The target is a DUF167 domain-containing protein from the Parcubacteria group.

Target sequence: MKEYRIKVLAEQKRESVERARDGRLLVSVNAKRVEGRANERARGLVAEFLSVPVCDVSIVRGHNLPTKTIRVRTA

Starting nanobody, numbered sequentially along the chain: EVKLVESGGGLVQPGGSLRLSCAASGSTLVFAPMGWYRQTPGKQRDLVADINVLGGTKYGDSVKGRFTISRDNTKNTVYLQMNSLKPEDTAVYYCYGKAVASDKYWGQGTQVTVSS

Co-folded model of the target and the binder:
């Protein structure tokens, strides 16, 4: 398994994954920052980015913070 | 504006080697797959090699065992080591990358010519 640090920017017009200067991934999502919606969409973008099923991508720390740790199941 | 810039093409004799490079510039955007296609006149672009951010690779059947793709995960840079080149490898080689939630990006292409 691999772990990644990401920062999620909710309520963005355009969705993207970009590299921050500090090595984190900046994940911009169109979803609202409510009821786990931004987290769910961020998982989707990270899954696309890594070419893995979304079920293999989980947030293991920082559920309620913009900066999160993502754990990825690599077969 | 994001640009993919290829380098390393040229003329080489059969059996020779070349190393192509492709760098994305002008953005913090990260390309999920990056890779190479090639095209001869009058034909469609064919996959040469493709690599994702986890290091998973795909190769076209005609280049397996001869070409090796690699990528620098700290940069949007991909490399193609081409060994045991044959005249049929002669083509324009296009760098390719796709960002999440976006269209594909293509380089302008670099000519590789293998002839004696």
């Amino acid at each position: 398994m691999k772990e990644y640090r990401i920062k999620v920017l909710a309520e963005q017009k355009r969705e993207s994954v970009e590299r921050a200067r500090d090595g984190r991934l900046l994940v911009s999502v169109n979803a609202k920052r409510v009821e786990g919606r931004a987290n769910e969409r961020a998982r989707g973008l990270v899954a696309e980015f890594l070419s893995v099923p979304v079920c293999d991508v989980s947030i293991v720390r920082g559920h309620n913070l913009p900066t999160k740790t993502i754990r990825v199941r690599t077969a | 504006e994001v640009k993919l810039v290829e380098s390393g093409g040229g003329l080489v004799q059969p059996g020779g080697s070349l190393r192509l490079s492709c760098a994305a510039s002008g953005s913090t955007l990260v390309f999920a797959p990056m890779g190479w296609y090639r095209q001869t006149p009058g034909k469609q672009r064919d996959l040469v090699a493709d690599i994702n951010v986890l290091g998973g690779t795909k190769y076209g059947d005609s280049v397996k065992g001869r070409f090796t793709i690699s990528r620098d995960n700290t940069k949007n840079t991909v490399y193609l080591q081409m060994n045991s080149l044959k005249p049929e490898d002669t083509a324009v080689y296009y760098c390719y990358g796709k960002a999440v939630a976006s269209d594909k990006y293509w380089g302008q292409g670099t000519q590789v010519t293998v002839s004696s």

All structures and binding effects described here are computed predictions, and nothing has been measured.

## Round 1: V30A and F31Y

The first changes shrink V30 and add a hydroxyl to F31, both in the binder's CDR1. The starting design has no reliable pose, so neither residue has known contacts. The pair is inferior by the score, and the start remains the incumbent. The variant does not dock convincingly either, and the two effects cannot yet be separated.

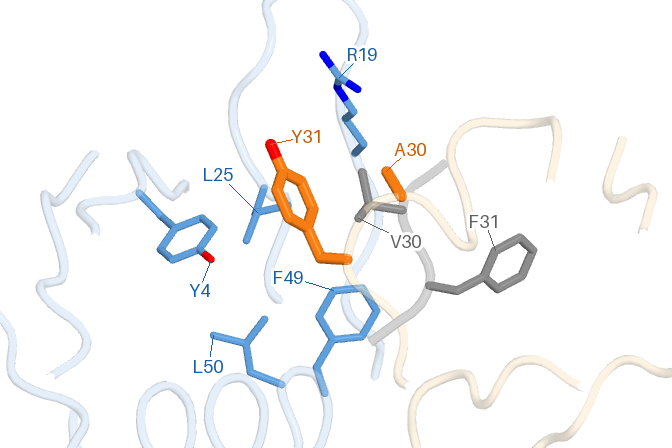
V30A and F31Y near target R19, F49 and L50, with the old binder overlaid on the new pose, old side chains gray, new ones orange and target residues blue. Here and below, any dashes link polar atoms that lie close in one sampled model; the text follows the consensus of the predictions, so the two can differ.

## Round 2: V30R

The same CDR1 valine becomes a long, positively charged arginine. Computed binding goes down. The pose is still uncertain, leaving no contacts to explain the drop.

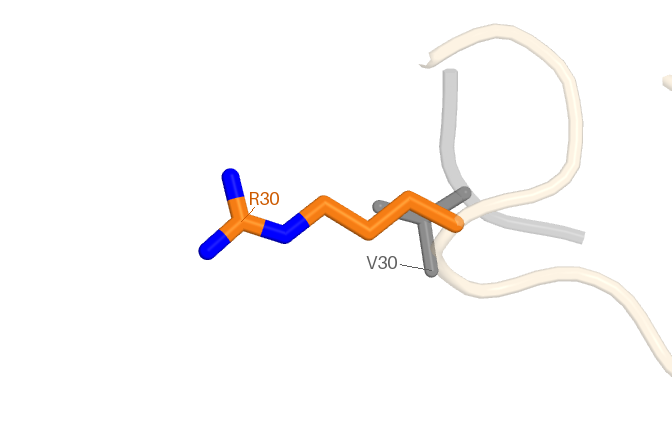
V30R, with the old binder overlaid on the new pose and no target residue near enough to show.

## Round 3: T28Q

T28, in CDR1 and without an established partner, becomes a longer polar residue, glutamine. The change is expected to hurt. The binder again fails to settle on the target, so the cause is unclear.

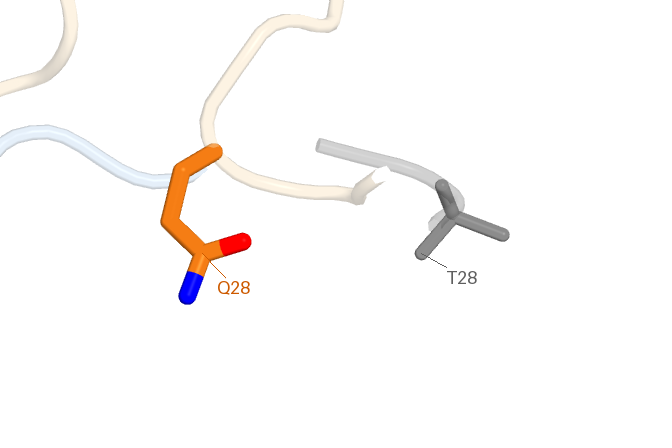
T28Q, with the old binder overlaid on the new pose and no target residue within range.

## Round 4: A101F

In CDR3, A101 has no assigned contacts and gains an aromatic ring. The modelled interaction gets weaker. The extra hydrophobic surface brings no dependable pose.

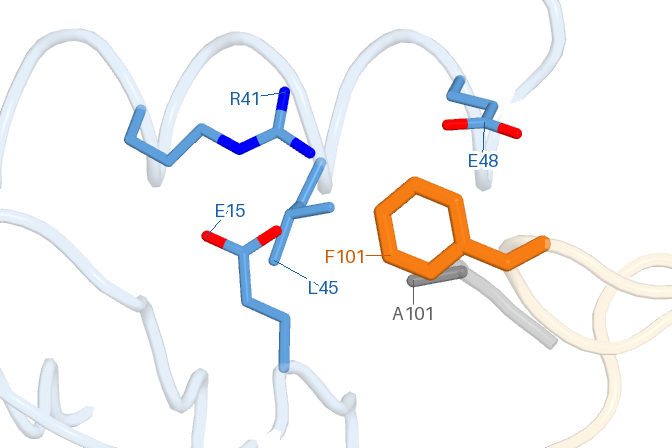
A101F with target E15, R41, L45 and E48.

## Round 5: L54F

L54 in CDR2, also unplaced against the target, goes from aliphatic to aromatic. This is predicted to destabilize the complex. Docking remains too uncertain to say why.

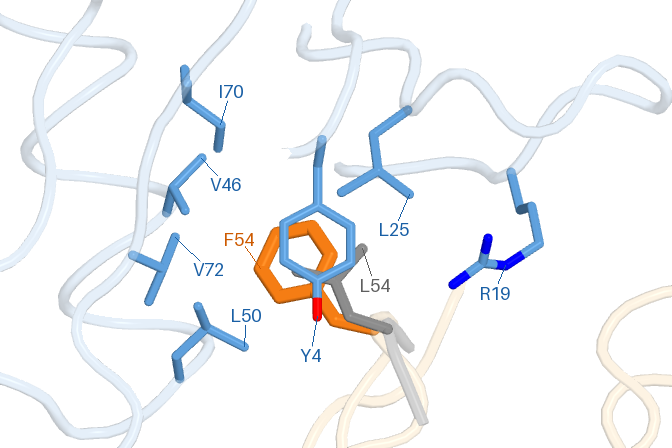
L54F near target Y4, L25 and L50, with the old binder overlaid on the new pose.

## Round 6: V100H and A101T

Two CDR3 neighbours with no known partners become larger and more polar. Computed binding falls, and the start is still the incumbent. Without a trustworthy pose, neither change can be singled out.

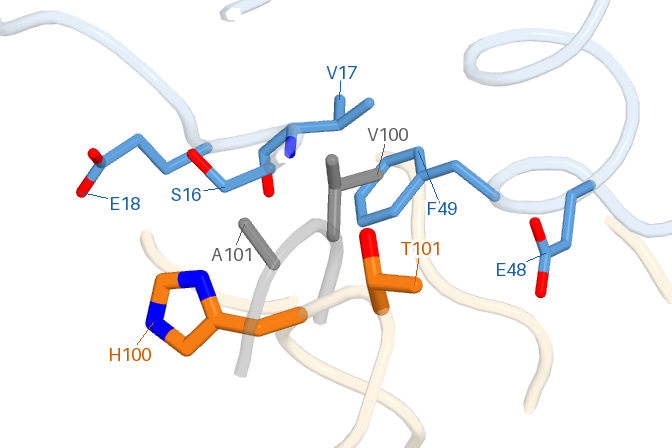
V100H and A101T near target V17, E48 and F49, with the old binder overlaid on the new pose.

## Round 7: V30A

V30, with no defined contacts in the starting design, is trimmed to alanine on its own. The modelled interaction gets much stronger, and this design becomes the incumbent.

A credible pose now appears. Binder A30 makes a backbone-to-backbone hydrogen bond with target V17 and packs against V17, E18 and R19 on a strand and F49 on a helix. Main chains must come close to pair, and a methyl probably allows an approach that valine or arginine obstructs. Round 1 contained this same change, so F31Y evidently cancels its benefit, for reasons the contacts do not reveal.

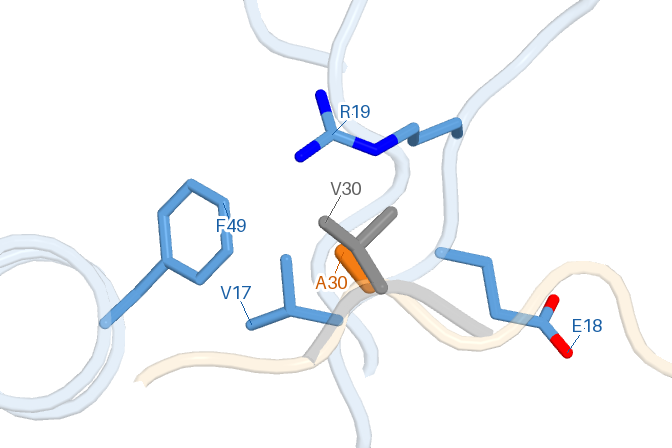
V30A with target V17, E18, R19 and F49.

## Round 8: N52L and V100W

In the incumbent, CDR2's N52 rests against target S51, while CDR3's V100 packs among target V17, L45, E48 and F49. They become leucine and tryptophan. The pair is far inferior by the score.

The defined pose is lost. Tryptophan may be too large for the valine's site between strand and helix, and leucine removes a polar group beside a serine. Either could be responsible.

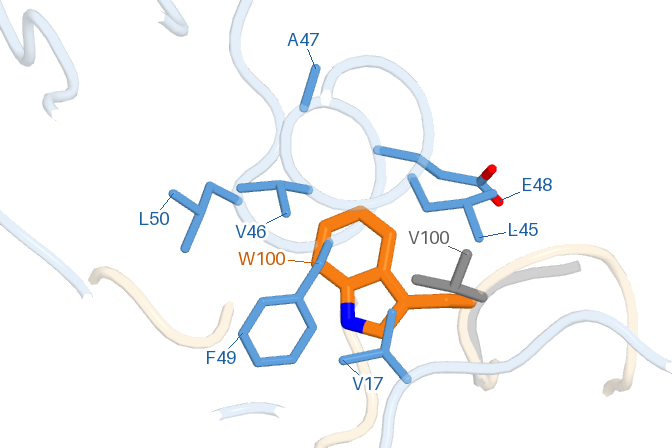
V100W near target V17, L45, E48 and F49, with the variant overlaid on the earlier pose.

## Round 9: L29I

CDR1's L29, which only grazes target S16, V17 and E18, becomes its isomer isoleucine. Computed binding drops sharply, and the binder no longer docks reliably. Such light contacts do not explain so large a loss, though branching nearer the backbone might disturb the loop beside A30 in this setting.

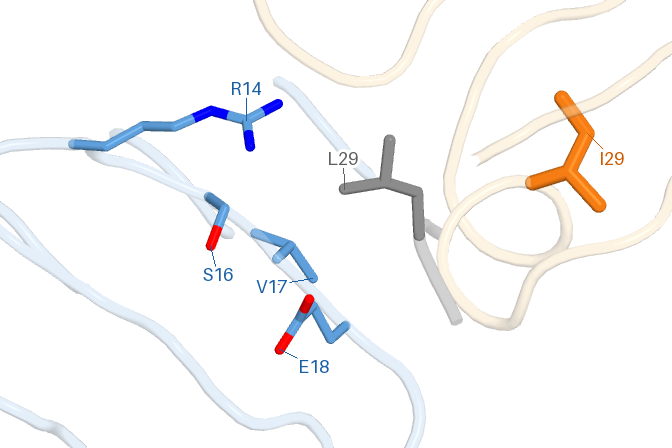
L29I near target S16, V17 and E18, with the variant overlaid on the earlier pose.

## Round 10: L54I

The same swap is made at binder L54, which packs against L50 of the target helix. It is expected to hurt, so V30A alone remains the incumbent. Isoleucine still touches L50, which suggests that leucine's shape suits this hydrophobic contact better.

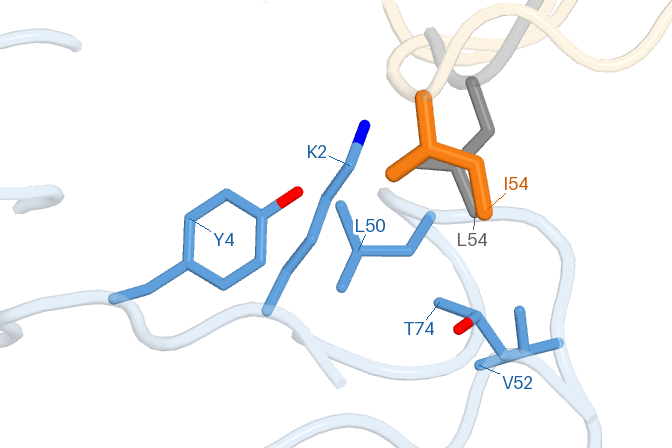
L54I with target Y4, L50 and V52.

## Round 11: L29I and P33I

L29, lightly touching the target strand, again becomes isoleucine. So does CDR1's P33, which has no consistent target contact. Together they are predicted to stabilize the complex, and both join V30A in the new incumbent.

I29 packs against target E18, I33 brushes target S51, and binder V100 gains a contact with target S16. Comparison with round 9 shows that P33I turns a costly change into part of a favorable pair. Since I33 contributes little contact, removing proline's constraint may let CDR1 accommodate I29. What P33I would do alone is untested.

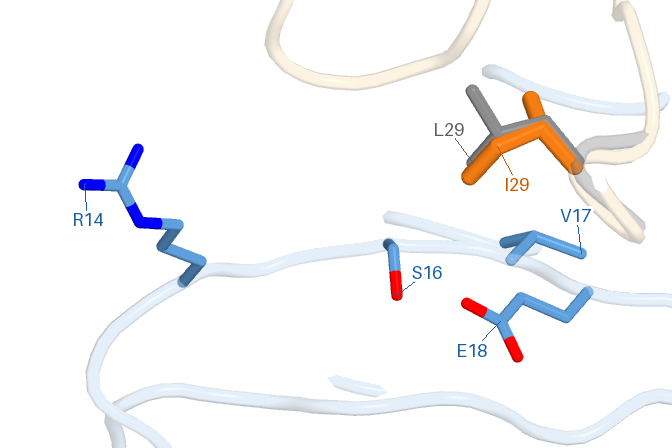
L29I with target R14, S16, V17 and E18.

## Round 12: L54D

Binder L54, still against target L50, becomes a negatively charged aspartate. The modelled interaction gets much weaker. D54 holds no lasting contact, and binder N52 loses target S51 as well. A short carboxylate is a poor partner for leucine, and its preference for water probably loosens this stretch of CDR2.

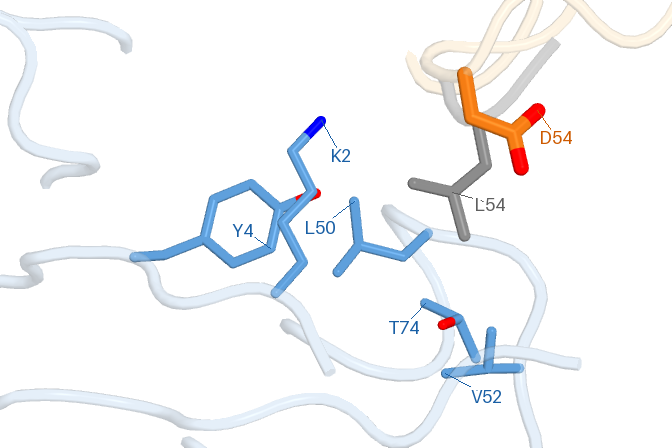
L54D with target Y4, L50 and V52.

## Round 13: T28L and N52H

Binder T28 hydrogen-bonds to target E18 and pairs its backbone with that of target R19, while binder N52 sits against target S51. They become leucine and histidine. The result is inferior by the score.

L28 keeps the backbone bond but, lacking a hydroxyl, loses the bond to E18, and binder I29 also parts from E18. H52 packs against target L50 and S51 and hydrogen-bonds to S51. The losses along the strand plausibly outweigh these gains, although neither change is isolated.

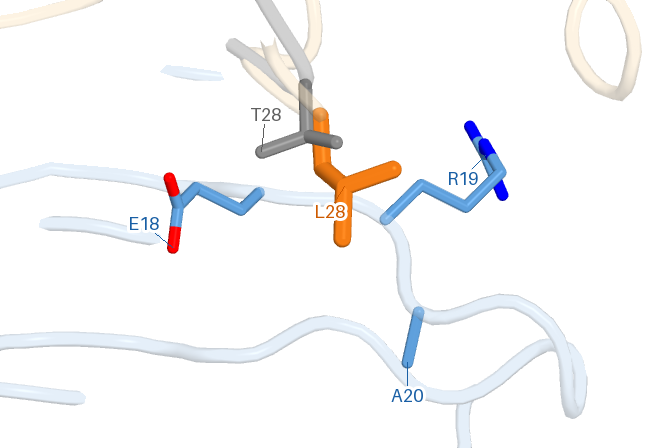
T28L with target E18, R19 and A20.

## Round 14: V100Q

Binder V100, now nestled among target S16, V17, L45, E48 and F49, becomes glutamine. This is predicted to destabilize the complex severely, and no reliable pose survives. V17, L45 and F49 form a hydrophobic patch that likely suits a compact nonpolar group better than a longer amide. The histidine and tryptophan variants fit that reading, though both carried a second change.

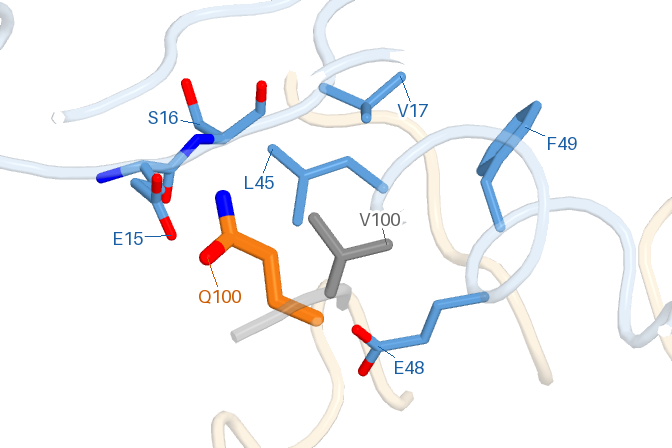
V100Q near target V17, L45, E48 and F49, with the variant overlaid on the earlier pose.

## Round 15: N52A

Binder N52, whose one partner is target S51, is cut back to alanine. Computed binding goes down steeply, and the docking becomes uncertain. That contact seems too modest to account for the loss, so the asparagine may also support the shape of CDR2.

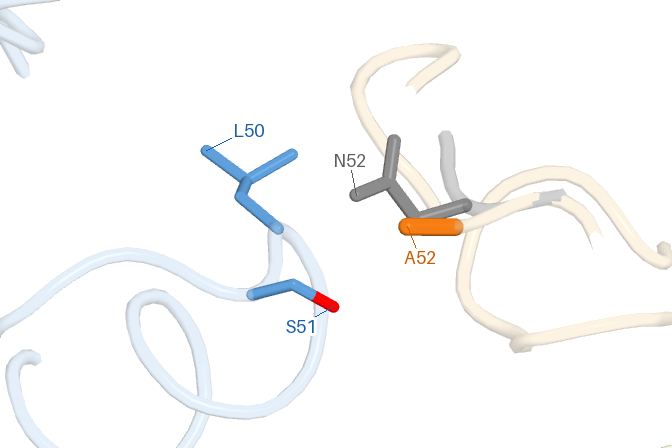
N52A near target L50 and S51, with the variant overlaid on the earlier pose.

## Round 16: T28V and N52E

T28, bonded to target E18 and R19, becomes the similarly shaped valine, and N52, beside target S51, becomes glutamate. The pair is expected to hurt badly. With no dependable pose left, the cause is open: valine cannot supply threonine's side-chain hydrogen bond, and glutamate brings extra length and charge to an apparently sensitive position.

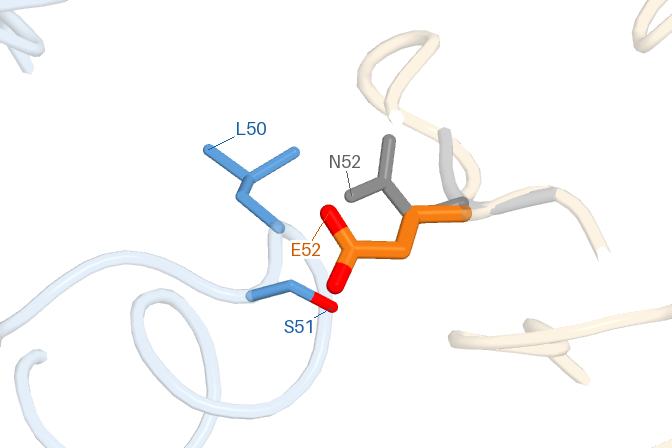
N52E near target L50 and S51, with the variant overlaid on the earlier pose.

## Round 17: A32S and A101F

CDR1's A32 packs against target F49, and the backbone of CDR3's A101 hydrogen-bonds to target E48. They become serine and phenylalanine. The modelled interaction weakens, and the incumbent stands.

S32 still touches F49. F101 packs against target L45 and E48, but the hydrogen bond is gone. Binder V100 also loses target S16 and L45, and binder I29 loses target E18. The ring may displace its neighbour from the hydrophobic patch. A101F was also unfavorable alone in round 4, but the serine could share the blame here.

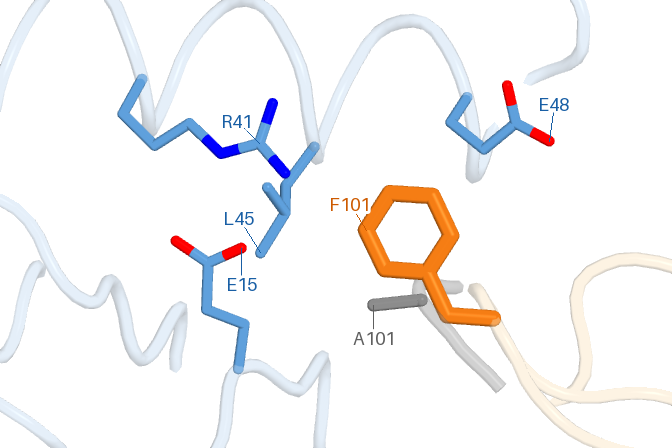
A101F with target E15, R41, L45 and E48.

## What the target wants

The best design is that of round 11, carrying L29I, V30A and P33I. Its computed binding is far above that of the start, and its predicted interface is moderately confident.

Final sequence: EVKLVESGGGLVQPGGSLRLSCAASGSTIAFAIMGWYRQTPGKQRDLVADINVLGGTKYGDSVKGRFTISRDNTKNTVYLQMNSLKPEDTAVYYCYGKAVASDKYWGQGTQVTVSS

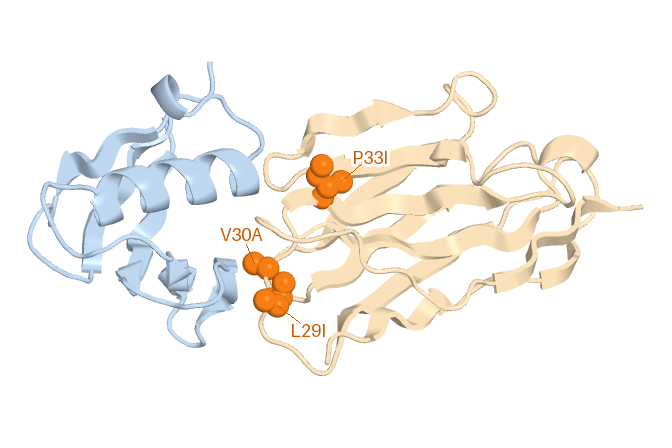
The final complex, with the target pale blue, the binder pale orange and the changed side chains as orange spheres.

Along the target strand, the predictions favor close backbone pairing by CDR1. Binder position 30 should be small, with alanine bonding to target V17 and packing against F49. T28 pairs with target R19 and offers a hydroxyl to E18. I29 also packs against E18, but is favored only alongside I33.

Around the target helix, they favor modest hydrophobic side chains. Binder V100 sits among target V17, L45 and F49, while binder A32 meets F49, V53 meets F49 and L50, and L54 meets L50. Binder A101 stays small and bonds to target E48 through its backbone, and asparagine is the best residue tried at binder position 52, beside target S51.

On the binder, the predictions argue against bulk at 30 or 101, tyrosine at 31, polar or oversized residues at 100, and removing the side chain at 52. At 54 they prefer leucine even to isoleucine and strongly disfavor a negative charge.